Refining a minibinder against a PilZ domain-containing protein

The target was a PilZ domain-containing protein from Betaproteobacteria.

Target sequence: MESDMTGENEVLERRKRQRFIARRDGAHCFWVSFGGERLPVLDLSLEGFAVPAATPPEANREFDLVLHCDGVVEEVRGQARVVNFIASAAGGQAGCLFDGFEGEGAARLQAWLSDHVQAVSVLPVSEDEAADIVTGPSLV

Starting binder sequence: MKEALREAYKELKKLGKSNDEDSAQAIEIIAIFIVKMLDPEERKKIYEKLEDFYESYLLEAPPEEKSKRKKELQEILLEAIEKLLQ

In silico complex, binder last:
Amino acid sequence: MESDMTGENEVLERRKRQRFIARRDGAHCFWVSFGGERLPVLDLSLEGFAVPAATPPEANREFDLVLHCDGVVEEVRGQARVVNFIASAAGGQAGCLFDGFEGEGAARLQAWLSDHVQAVSVLPVSEDEAADIVTGPSLV
Amino acid sequence: MKEALREAYKELKKLGKSNDEDSAQAIEIIAIFIVKMLDPEERKKIYEKLEDFYESYLLEAPPEEKSKRKKELQEILLEAIEKLLQ
């Protein structure tokens, strides 16, 4: 039982998967739909996301969702739940964790985030480097 | 590799004049890219400044605190890139 303990650097550490600010050139580029609402995604990772919320939503109750990426026809469908809420004078935000994905949703989300890294990087980041960043442990 | 580092240095200097969220994300990604090239002691210094910077963003710290932590992170990243380019 050896290097597949690599979960130590991705899952077992305090730092989860790397989170990304979900904007390009000042505009929201990811959106989530649930319960008839469509909200901008504030940050996104392979494990979860944040959305605006004026008041604390019901925590720890699973809900169905659809994620959208601007300019992409395909969708990511899955389930998530609210796990925290941060209030602020300008408004609040709810943090959500994914519970699961339908079909190839997890792989599609990974591809979206890899493309996002390449799009927002001022450096010439390769596809392999972007994938490593997306699947690697968070630095924060 | 050296070409990418020179570009990172140049872009990092430009980003110092902005406090918007786009510049924060660009700086974070540069940091992630660079830490893979550094020895453990230099990585640790950057991790500490990156944590301070991102924490100020997540907790919506006052603008002057965000600016201070951004500047500290930029300075240590510029120093790290200069070393890598030598």

All structures and binding effects described here came from computation, with none measured by experiment.

1. The first variant changed the binder's Ile29 to Leu, Ile32 to Thr and Tyr57 to Ile. Ile29 had rested on target Val117 and Ser121, Ile32 on target Gln18, Ile133 and Leu139, and Tyr57 on target Ile21. The variant underperformed in silico, so the starting sequence remained the working design. No reliable bound arrangement emerged. Disturbing several largely nonpolar contacts together probably weakened the fit, although no single mutation could be blamed.

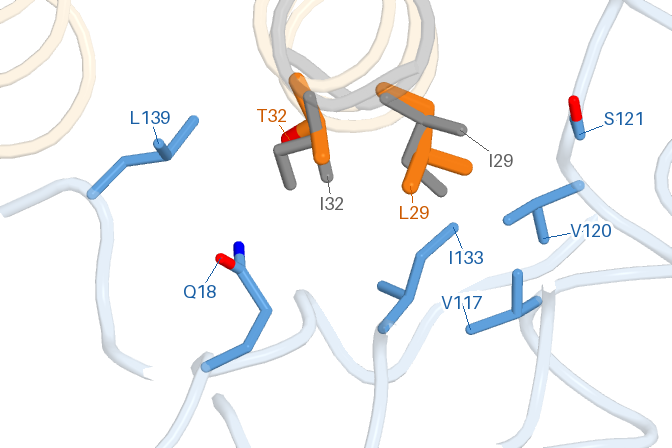
Ile29 to Leu and Ile32 to Thr near target Val117, Ser121, Ile133 and Leu139, with old side chains gray, new ones orange and target residues blue. The close-ups each come from a single predicted structure, whose polar contacts are dashed; the text counts only contacts that most of the models share.

2. Next came Asp22 to Lys, Ile29 to Phe and Glu60 to His. Asp22 had touched target Asp25 and hydrogen-bonded to the Gly26 backbone, Ile29 had met target Val117 and Ser121, and Glu60 had grazed target Ser88. The predicted effect was negative, and the mutations were dropped. The binder could not be placed with confidence. A rigid ring may have fitted poorly at position 29, but the charge changes could also have mattered.

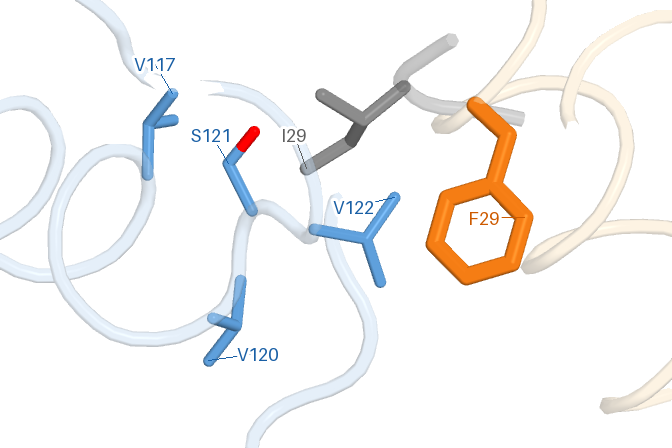
Ile29 to Phe beside target Val117, Val120, Ser121 and Val122.

3. Glu11 to Tyr and Ile30 to Val altered two binder residues that lay against target Val122. The predicted effect was neutral, leaving the working design unchanged. Tyr11 kept that contact, while the shorter Val30 only brushed target Leu123. This edge of the interface seemed to tolerate some variation in side-chain size.

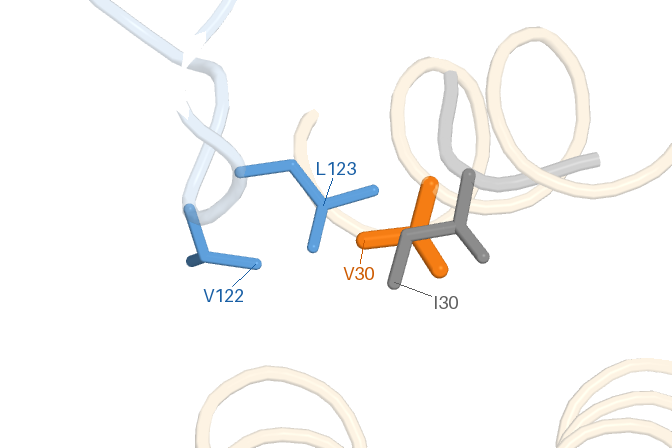
Ile30 to Val beside target Val122 and Leu123.

4. This variant combined Glu7 to Lys, Ala26 to Phe and Ile32 to Arg. Glu7 had lightly touched target Val122 and Leu123, Ala26 had grazed Val122, and Ile32 had sat against target Gln18, Ile133 and Leu139. A predicted loss followed, and the variant was set aside. Its binding geometry was uncertain. Arginine, like threonine earlier, may have been too polar for position 32, though neither was tested alone.

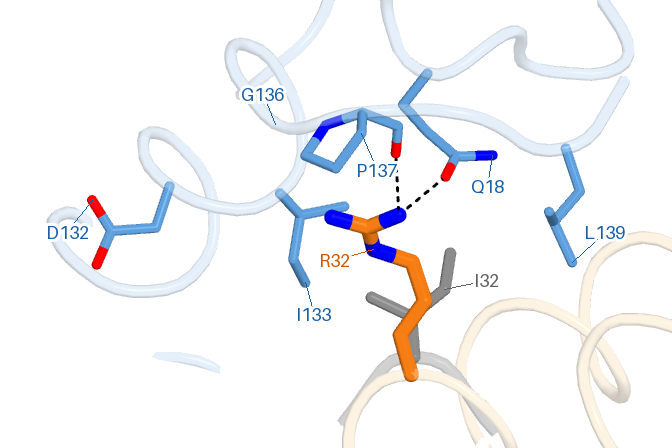
Ile32 to Arg among target Gln18, Asp132, Ile133 and Leu139.

5. Ala4 to Lys changed a residue on the binder's first helix that had scarcely reached target Leu123 and Pro124. The variant outperformed the working design in silico and replaced it. Lys4 hydrogen-bonded to the backbone of target Pro124 and formed a salt bridge with target Glu129. The long, positively charged side chain probably helped by reaching partners unavailable to alanine, even as binder Gln25 and Phe33 gave up contacts.

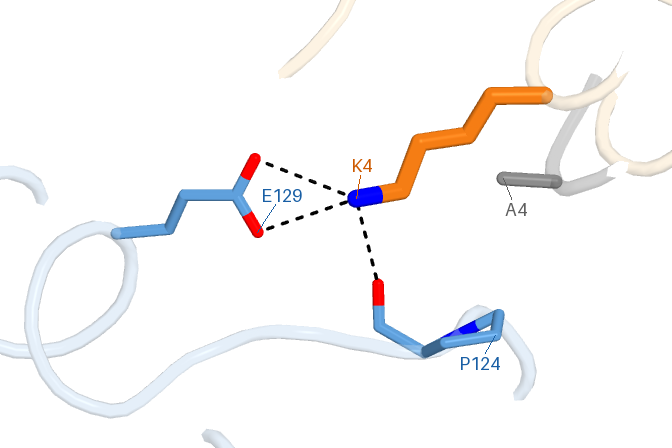
Ala4 to Lys with target Pro124 and Glu129.

6. Glu21 to Val, Lys36 to Leu and Leu58 to Arg came together. Glu21 had been in marginal contact with target Arg23, as had Lys36 with target Asp132 and Ile133. Leu58 had leaned on target Asp43 and bonded through its backbone to target Gln93. The predicted gain was large, and all three were carried forward. In a shifted pose, Val21 packed against target Arg23, Leu36 met target Asp132, Ile133 and Pro137, and Arg58 added a side-chain hydrogen bond to Gln93. Closer nonpolar packing and the added bond were plausible contributors, but their shares could not be separated.

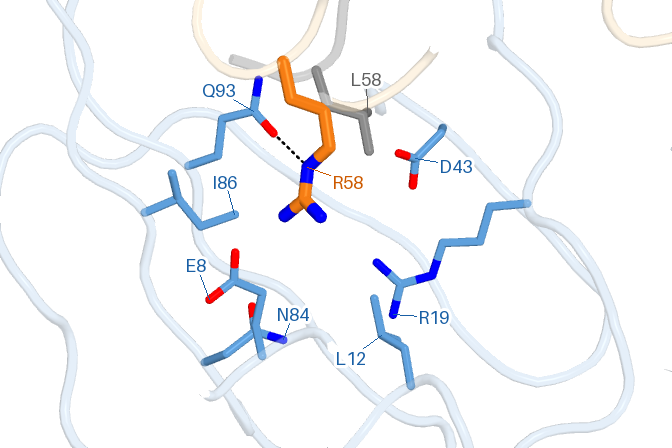
Leu58 to Arg near target Asp43, Ile86 and Gln93.

7. Glu51 to Lys reversed the charge of a third-helix residue that by then had no consistent target contact. The predicted effect was negative, so Glu51 stayed. Lys51 touched target Val140, but binder Glu28 lost its hydrogen bond to the target Ile21 backbone, and packing around binder Ile29 and Ile32 was rearranged. With contacts both gained and lost, the cause was unclear.

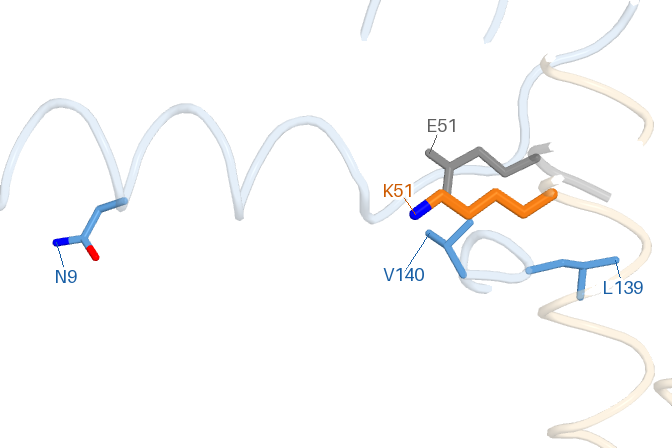
Glu51 to Lys near target Asn9, Leu139 and Val140.

8. Glu60 to Leu replaced a binder loop residue that rested on target Ala90. The variant underperformed in silico by a wide margin and was discarded. Leu60 still rested on Ala90, so the contacts did not explain the result. The loop may simply have suited a charged side chain better than a greasy one.

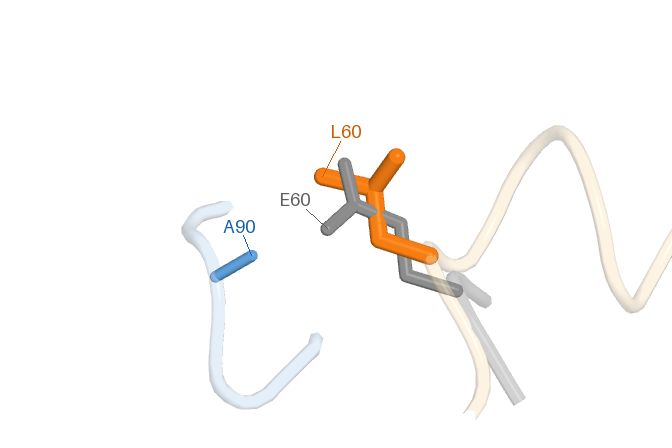
Glu60 to Leu beside target Ala90.

9. The binder's third helix then received Arg43 to Ala and Arg58 to Asn. Arg43 had skimmed target Ser138, while Arg58 had hydrogen-bonded to target Gln93 through both backbone and side chain. The result was a predicted loss, and both arginines were retained. Ala43 made no lasting contact, and Asn58 bonded to target Asp43 instead. Losing the link to Gln93 was a plausible cause, though position 43 could have contributed.

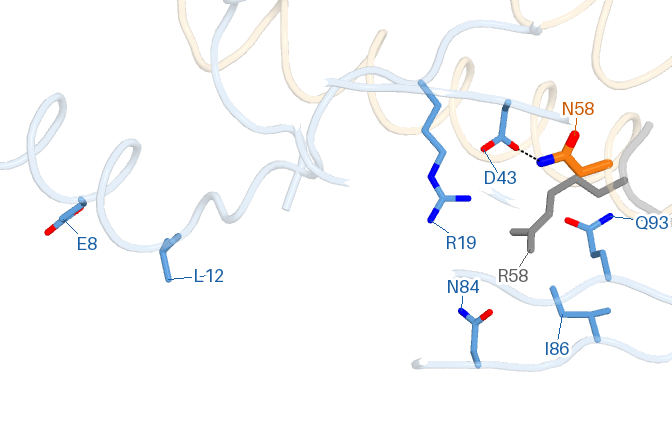
Arg58 to Asn near target Asp43, Ile86 and Gln93.

10. Gln25 to Met was paired with Leu59 to Tyr. Binder Gln25 had hydrogen-bonded to target His116 and the backbones of Ile21 and Arg23, while packing against Ile21 and Val120. Leu59 had touched target Ile86. The predicted effect was strongly negative, and neither mutation was kept. Met25 preserved the packing but none of the hydrogen bonds, and Tyr59 stayed on Ile86. The likeliest reason was the missing glutamine amide, which can both donate and accept hydrogen bonds.

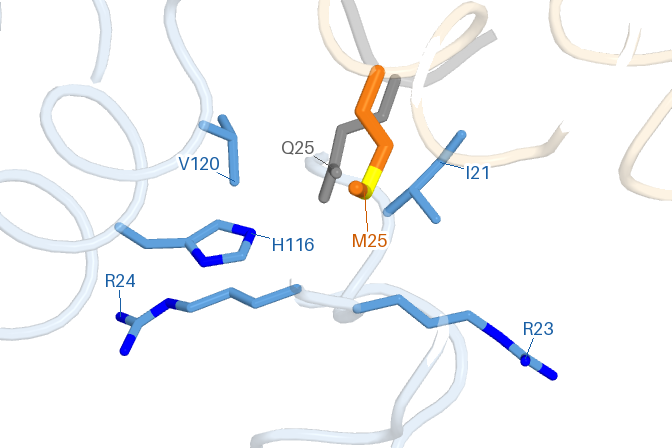
Gln25 to Met among target Ile21, Arg23, His116 and Val120.

11. Glu7 to Gln and Glu28 to Leu removed two negative charges from the binder. Glu7 had lain against target Leu123, and Glu28 had hydrogen-bonded to the target Ile21 backbone. The predicted effect was positive, and this became the working design. Gln7 stayed on Leu123, while Leu28 settled against target Gln18 and Phe20 as the pose shifted. Nonpolar contact with the aromatic ring may have outweighed the hydrogen bonding given up, although Leu28 was not tested separately.

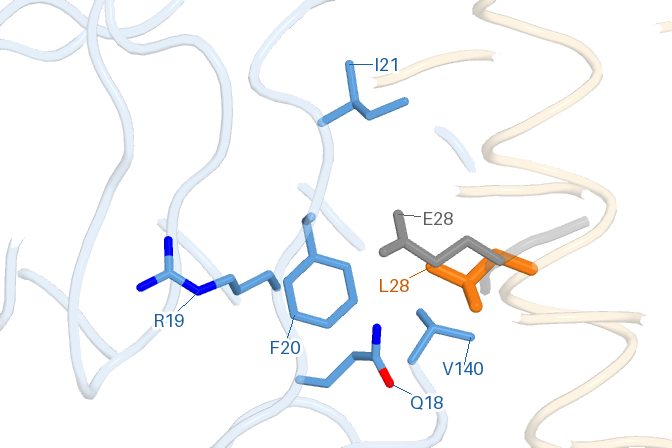
Glu28 to Leu near target Gln18, Phe20 and Ile21.

12. The next variant carried Ala8 to Trp, Leu15 to Tyr and Ile29 to Trp. Ala8 had contacted target Leu123, Leu15 had just reached target Val122, and Ile29 had sat on target Val117 and Ser121. A large predicted loss ruled it out. No dependable model of the complex resulted. Three bulky rings probably crowded the binding face, and the result fitted a preference for isoleucine's shape at position 29 without proving it.

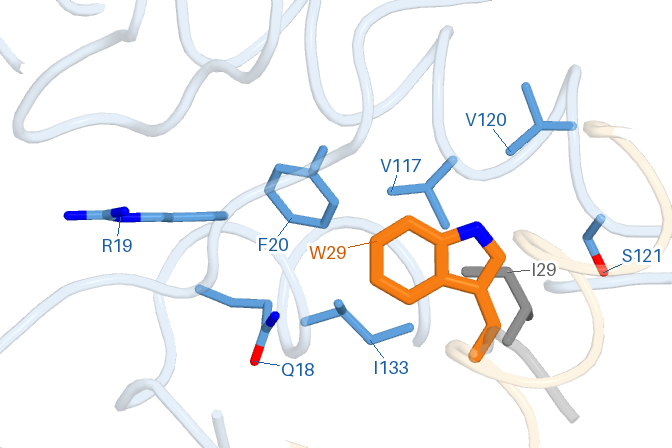
Ile29 to Trp among target Phe20, Val117, Val120 and Ser121.

13. Met1 to Ser changed the binder's first residue, which had no regular contact with the target. It brought neither a predicted gain nor a loss and was not adopted. Ser1 also stayed clear of the target, probably explaining the tie. Elsewhere, binder Leu28 left target Gln18, and binder Tyr54 swapped its hydrogen bond from target Ile21 to Asp43, suggesting that such rearrangements could occur at little cost.

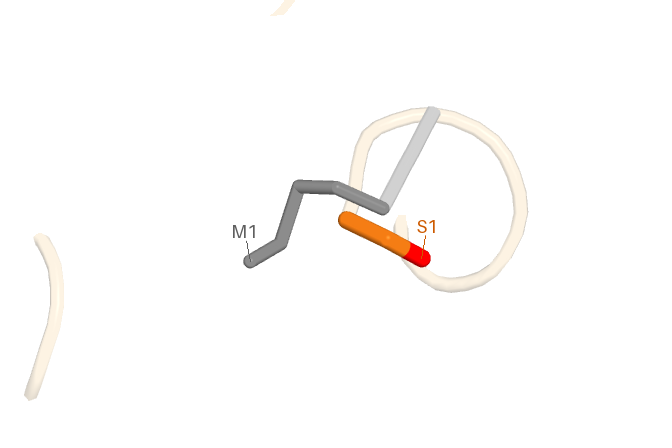
Met1 to Ser, with no target residue near enough to be shown.

14. Leu15 to Pro, Ala26 to Ile and Tyr57 to Arg were made together. Leu15 had grazed target Val122, Ala26 had packed against it, and Tyr57 had brushed target Ile21. This variant fell far short, underperforming the working design in silico, and was dropped. Ile26 still met Val122, but Pro15 and Arg57 had no stable partners, and binder Gln25 lost its bond to target His116. Proline may have distorted the first helix, or isoleucine may have needed more room than position 26 offered.

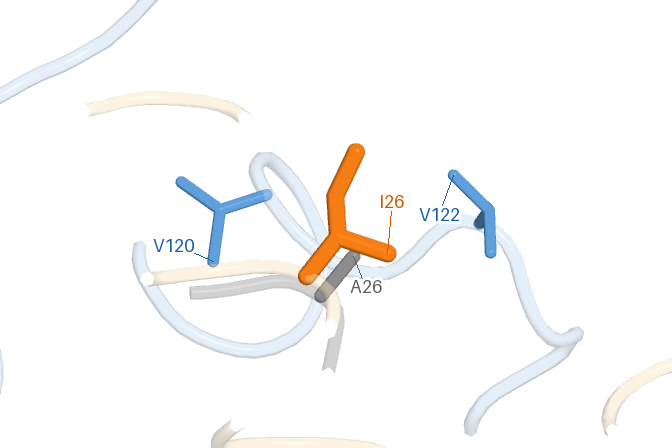
Ala26 to Ile beside target Val120 and Val122.

15. Glu60 to Ser revisited the binder loop, where the glutamate now formed a salt bridge with target Arg23 besides touching target Ala90. The predicted effect was negative, and Glu60 remained. Ser60 lacked the salt bridge and hardly reached Ala90. Since leucine had also lost out, even without a salt bridge to break, the position seemed to favor glutamate for more than that one pairing.

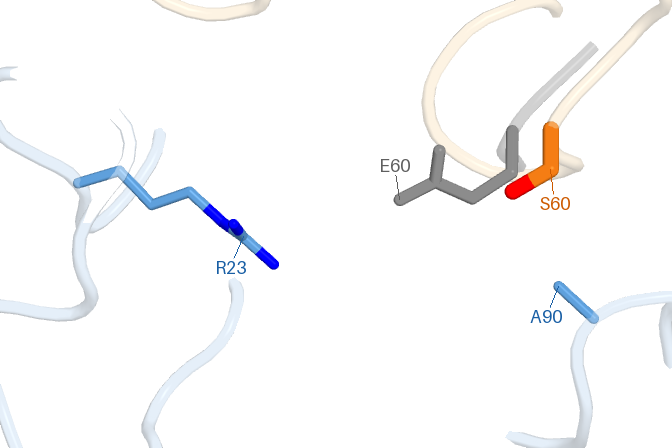
Glu60 to Ser with target Arg23 and Ala90.

16. Another variant joined Glu11 to Gln, Leu50 to Met and Ile76 to Ala. Glu11 had touched target Val122, Leu50 had covered target Leu139 and Val140, and Ile76 had no persistent target contact. It performed on a par with the working design in silico and was not carried forward. Gln11 and Met50 kept the same partners, and Ala76 remained off the interface. The two interface substitutions were probably conservative enough to preserve the fit.

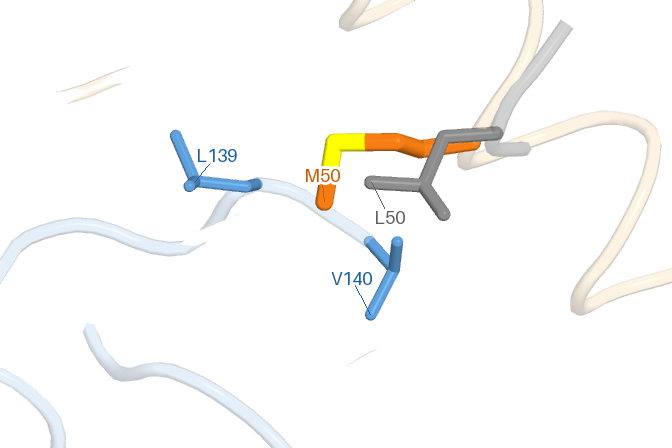
Leu50 to Met beside target Leu139 and Val140.

17. Tyr54 to Asp replaced a third-helix residue that had packed against target Ile21 and Val140 and hydrogen-bonded to the Ile21 backbone. The predicted loss was large, so tyrosine was kept. Asp54 retained only the Val140 contact. Because that hydrogen bond had also disappeared in neutral variants, the likelier cause was exchanging a broad aromatic ring for a short, charged group beside nonpolar residues.

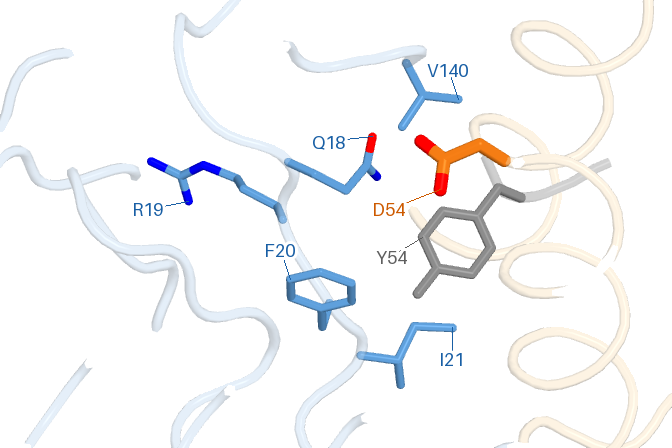
Tyr54 to Asp near target Arg19, Phe20, Ile21 and Val140.

18. Lys4 to Phe changed the binder residue that bonded to the target Pro124 backbone and paired with target Glu129. The predicted effect was roughly neutral, and Lys4 stayed. Phe4 gave up both polar interactions and lay against target Leu123. Nonpolar packing apparently compensated, suggesting that this position could engage the target in more than one way.

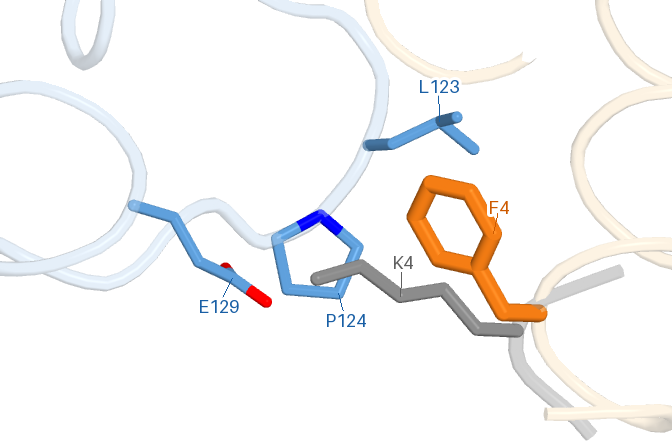
Lys4 to Phe with target Leu123, Pro124 and Glu129.

19. Asp22 to Tyr accompanied Leu59 to Ile. Binder Asp22 had touched target Asp25 and hydrogen-bonded to its backbone despite their like charges, while Leu59 had skimmed target Ile86 and Gln93. The variant underperformed sharply in silico and was rejected. Tyr22 found no consistent partner, Ile59 only grazed target Ser88, and binder Val21 came away from target Arg23. Aspartate's backbone bond may have been worth more than relief from charge repulsion, though the two mutations were not separated.

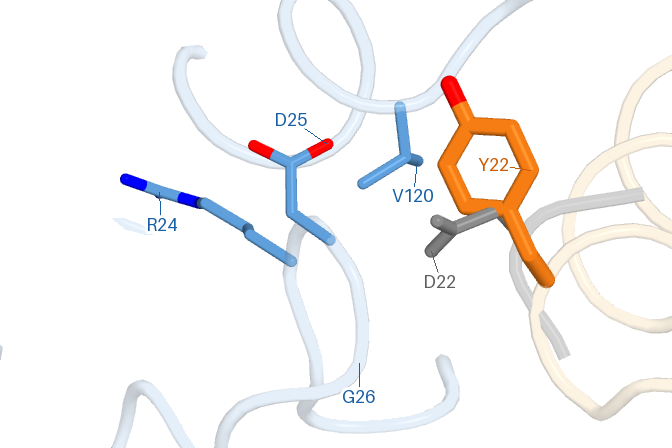
Asp22 to Tyr near target Arg24, Asp25 and Gly26.

The best design overall was variant 11, which carried Ala4 to Lys, Glu7 to Gln, Glu21 to Val, Glu28 to Leu, Lys36 to Leu and Leu58 to Arg. It far outperformed the starting binder in silico, and its interface was predicted with confidence.

Final binder sequence: MKEKLRQAYKELKKLGKSNDVDSAQAILIIAIFIVLMLDPEERKKIYEKLEDFYESYRLEAPPEEKSKRKKELQEILLEAIEKLLQ

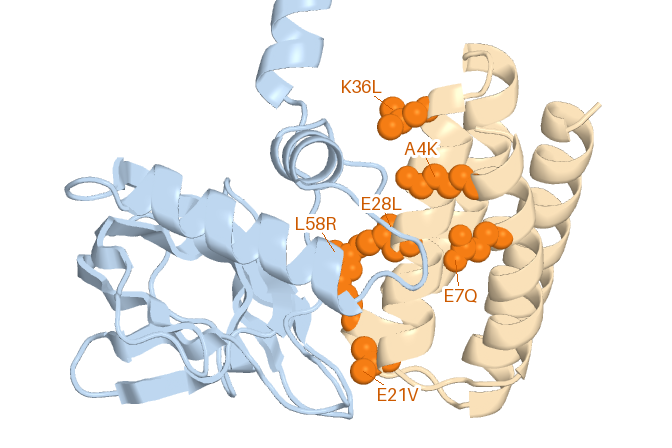
The whole final complex, with the target pale blue, the binder pale orange and side chains that differ from the start as orange spheres.

The predictions favored a largely nonpolar second helix at the center of the interface. Binder Val21 met target Ile21 and Arg23, Leu28 met target Gln18 and Phe20, and Ile29 met target Val117 and Ser121. Binder Ile32 and Phe33 covered the patch around target Ile133. On the third helix, aromatic Tyr54 spanned target Ile21 and Val140, and position 50 accepted leucine or methionine against target Leu139 and Val140.

Around that core, the predictions favored specific polar side chains: the Gln25 amide for target His116 and the Arg23 backbone, Asp22 for the target Asp25 backbone, and Glu60 near target Arg23 and Ala90. Arg58 beside target Gln93 also belonged to the favored set, though only Glu60 among these was tested alone. At binder position 4, lysine reaching target Glu129 was preferred to alanine, and phenylalanine on target Leu123 served about as well.

The predictions argued against aspartate at binder position 54, lysine at 51, and leucine or serine at 60. Less certainly, because the mutations came in groups, they disfavored replacing Asp22, Gln25 or Ile29, putting polar residues at 32, adding bulk at Ala8 or Ala26, and placing proline in the first helix.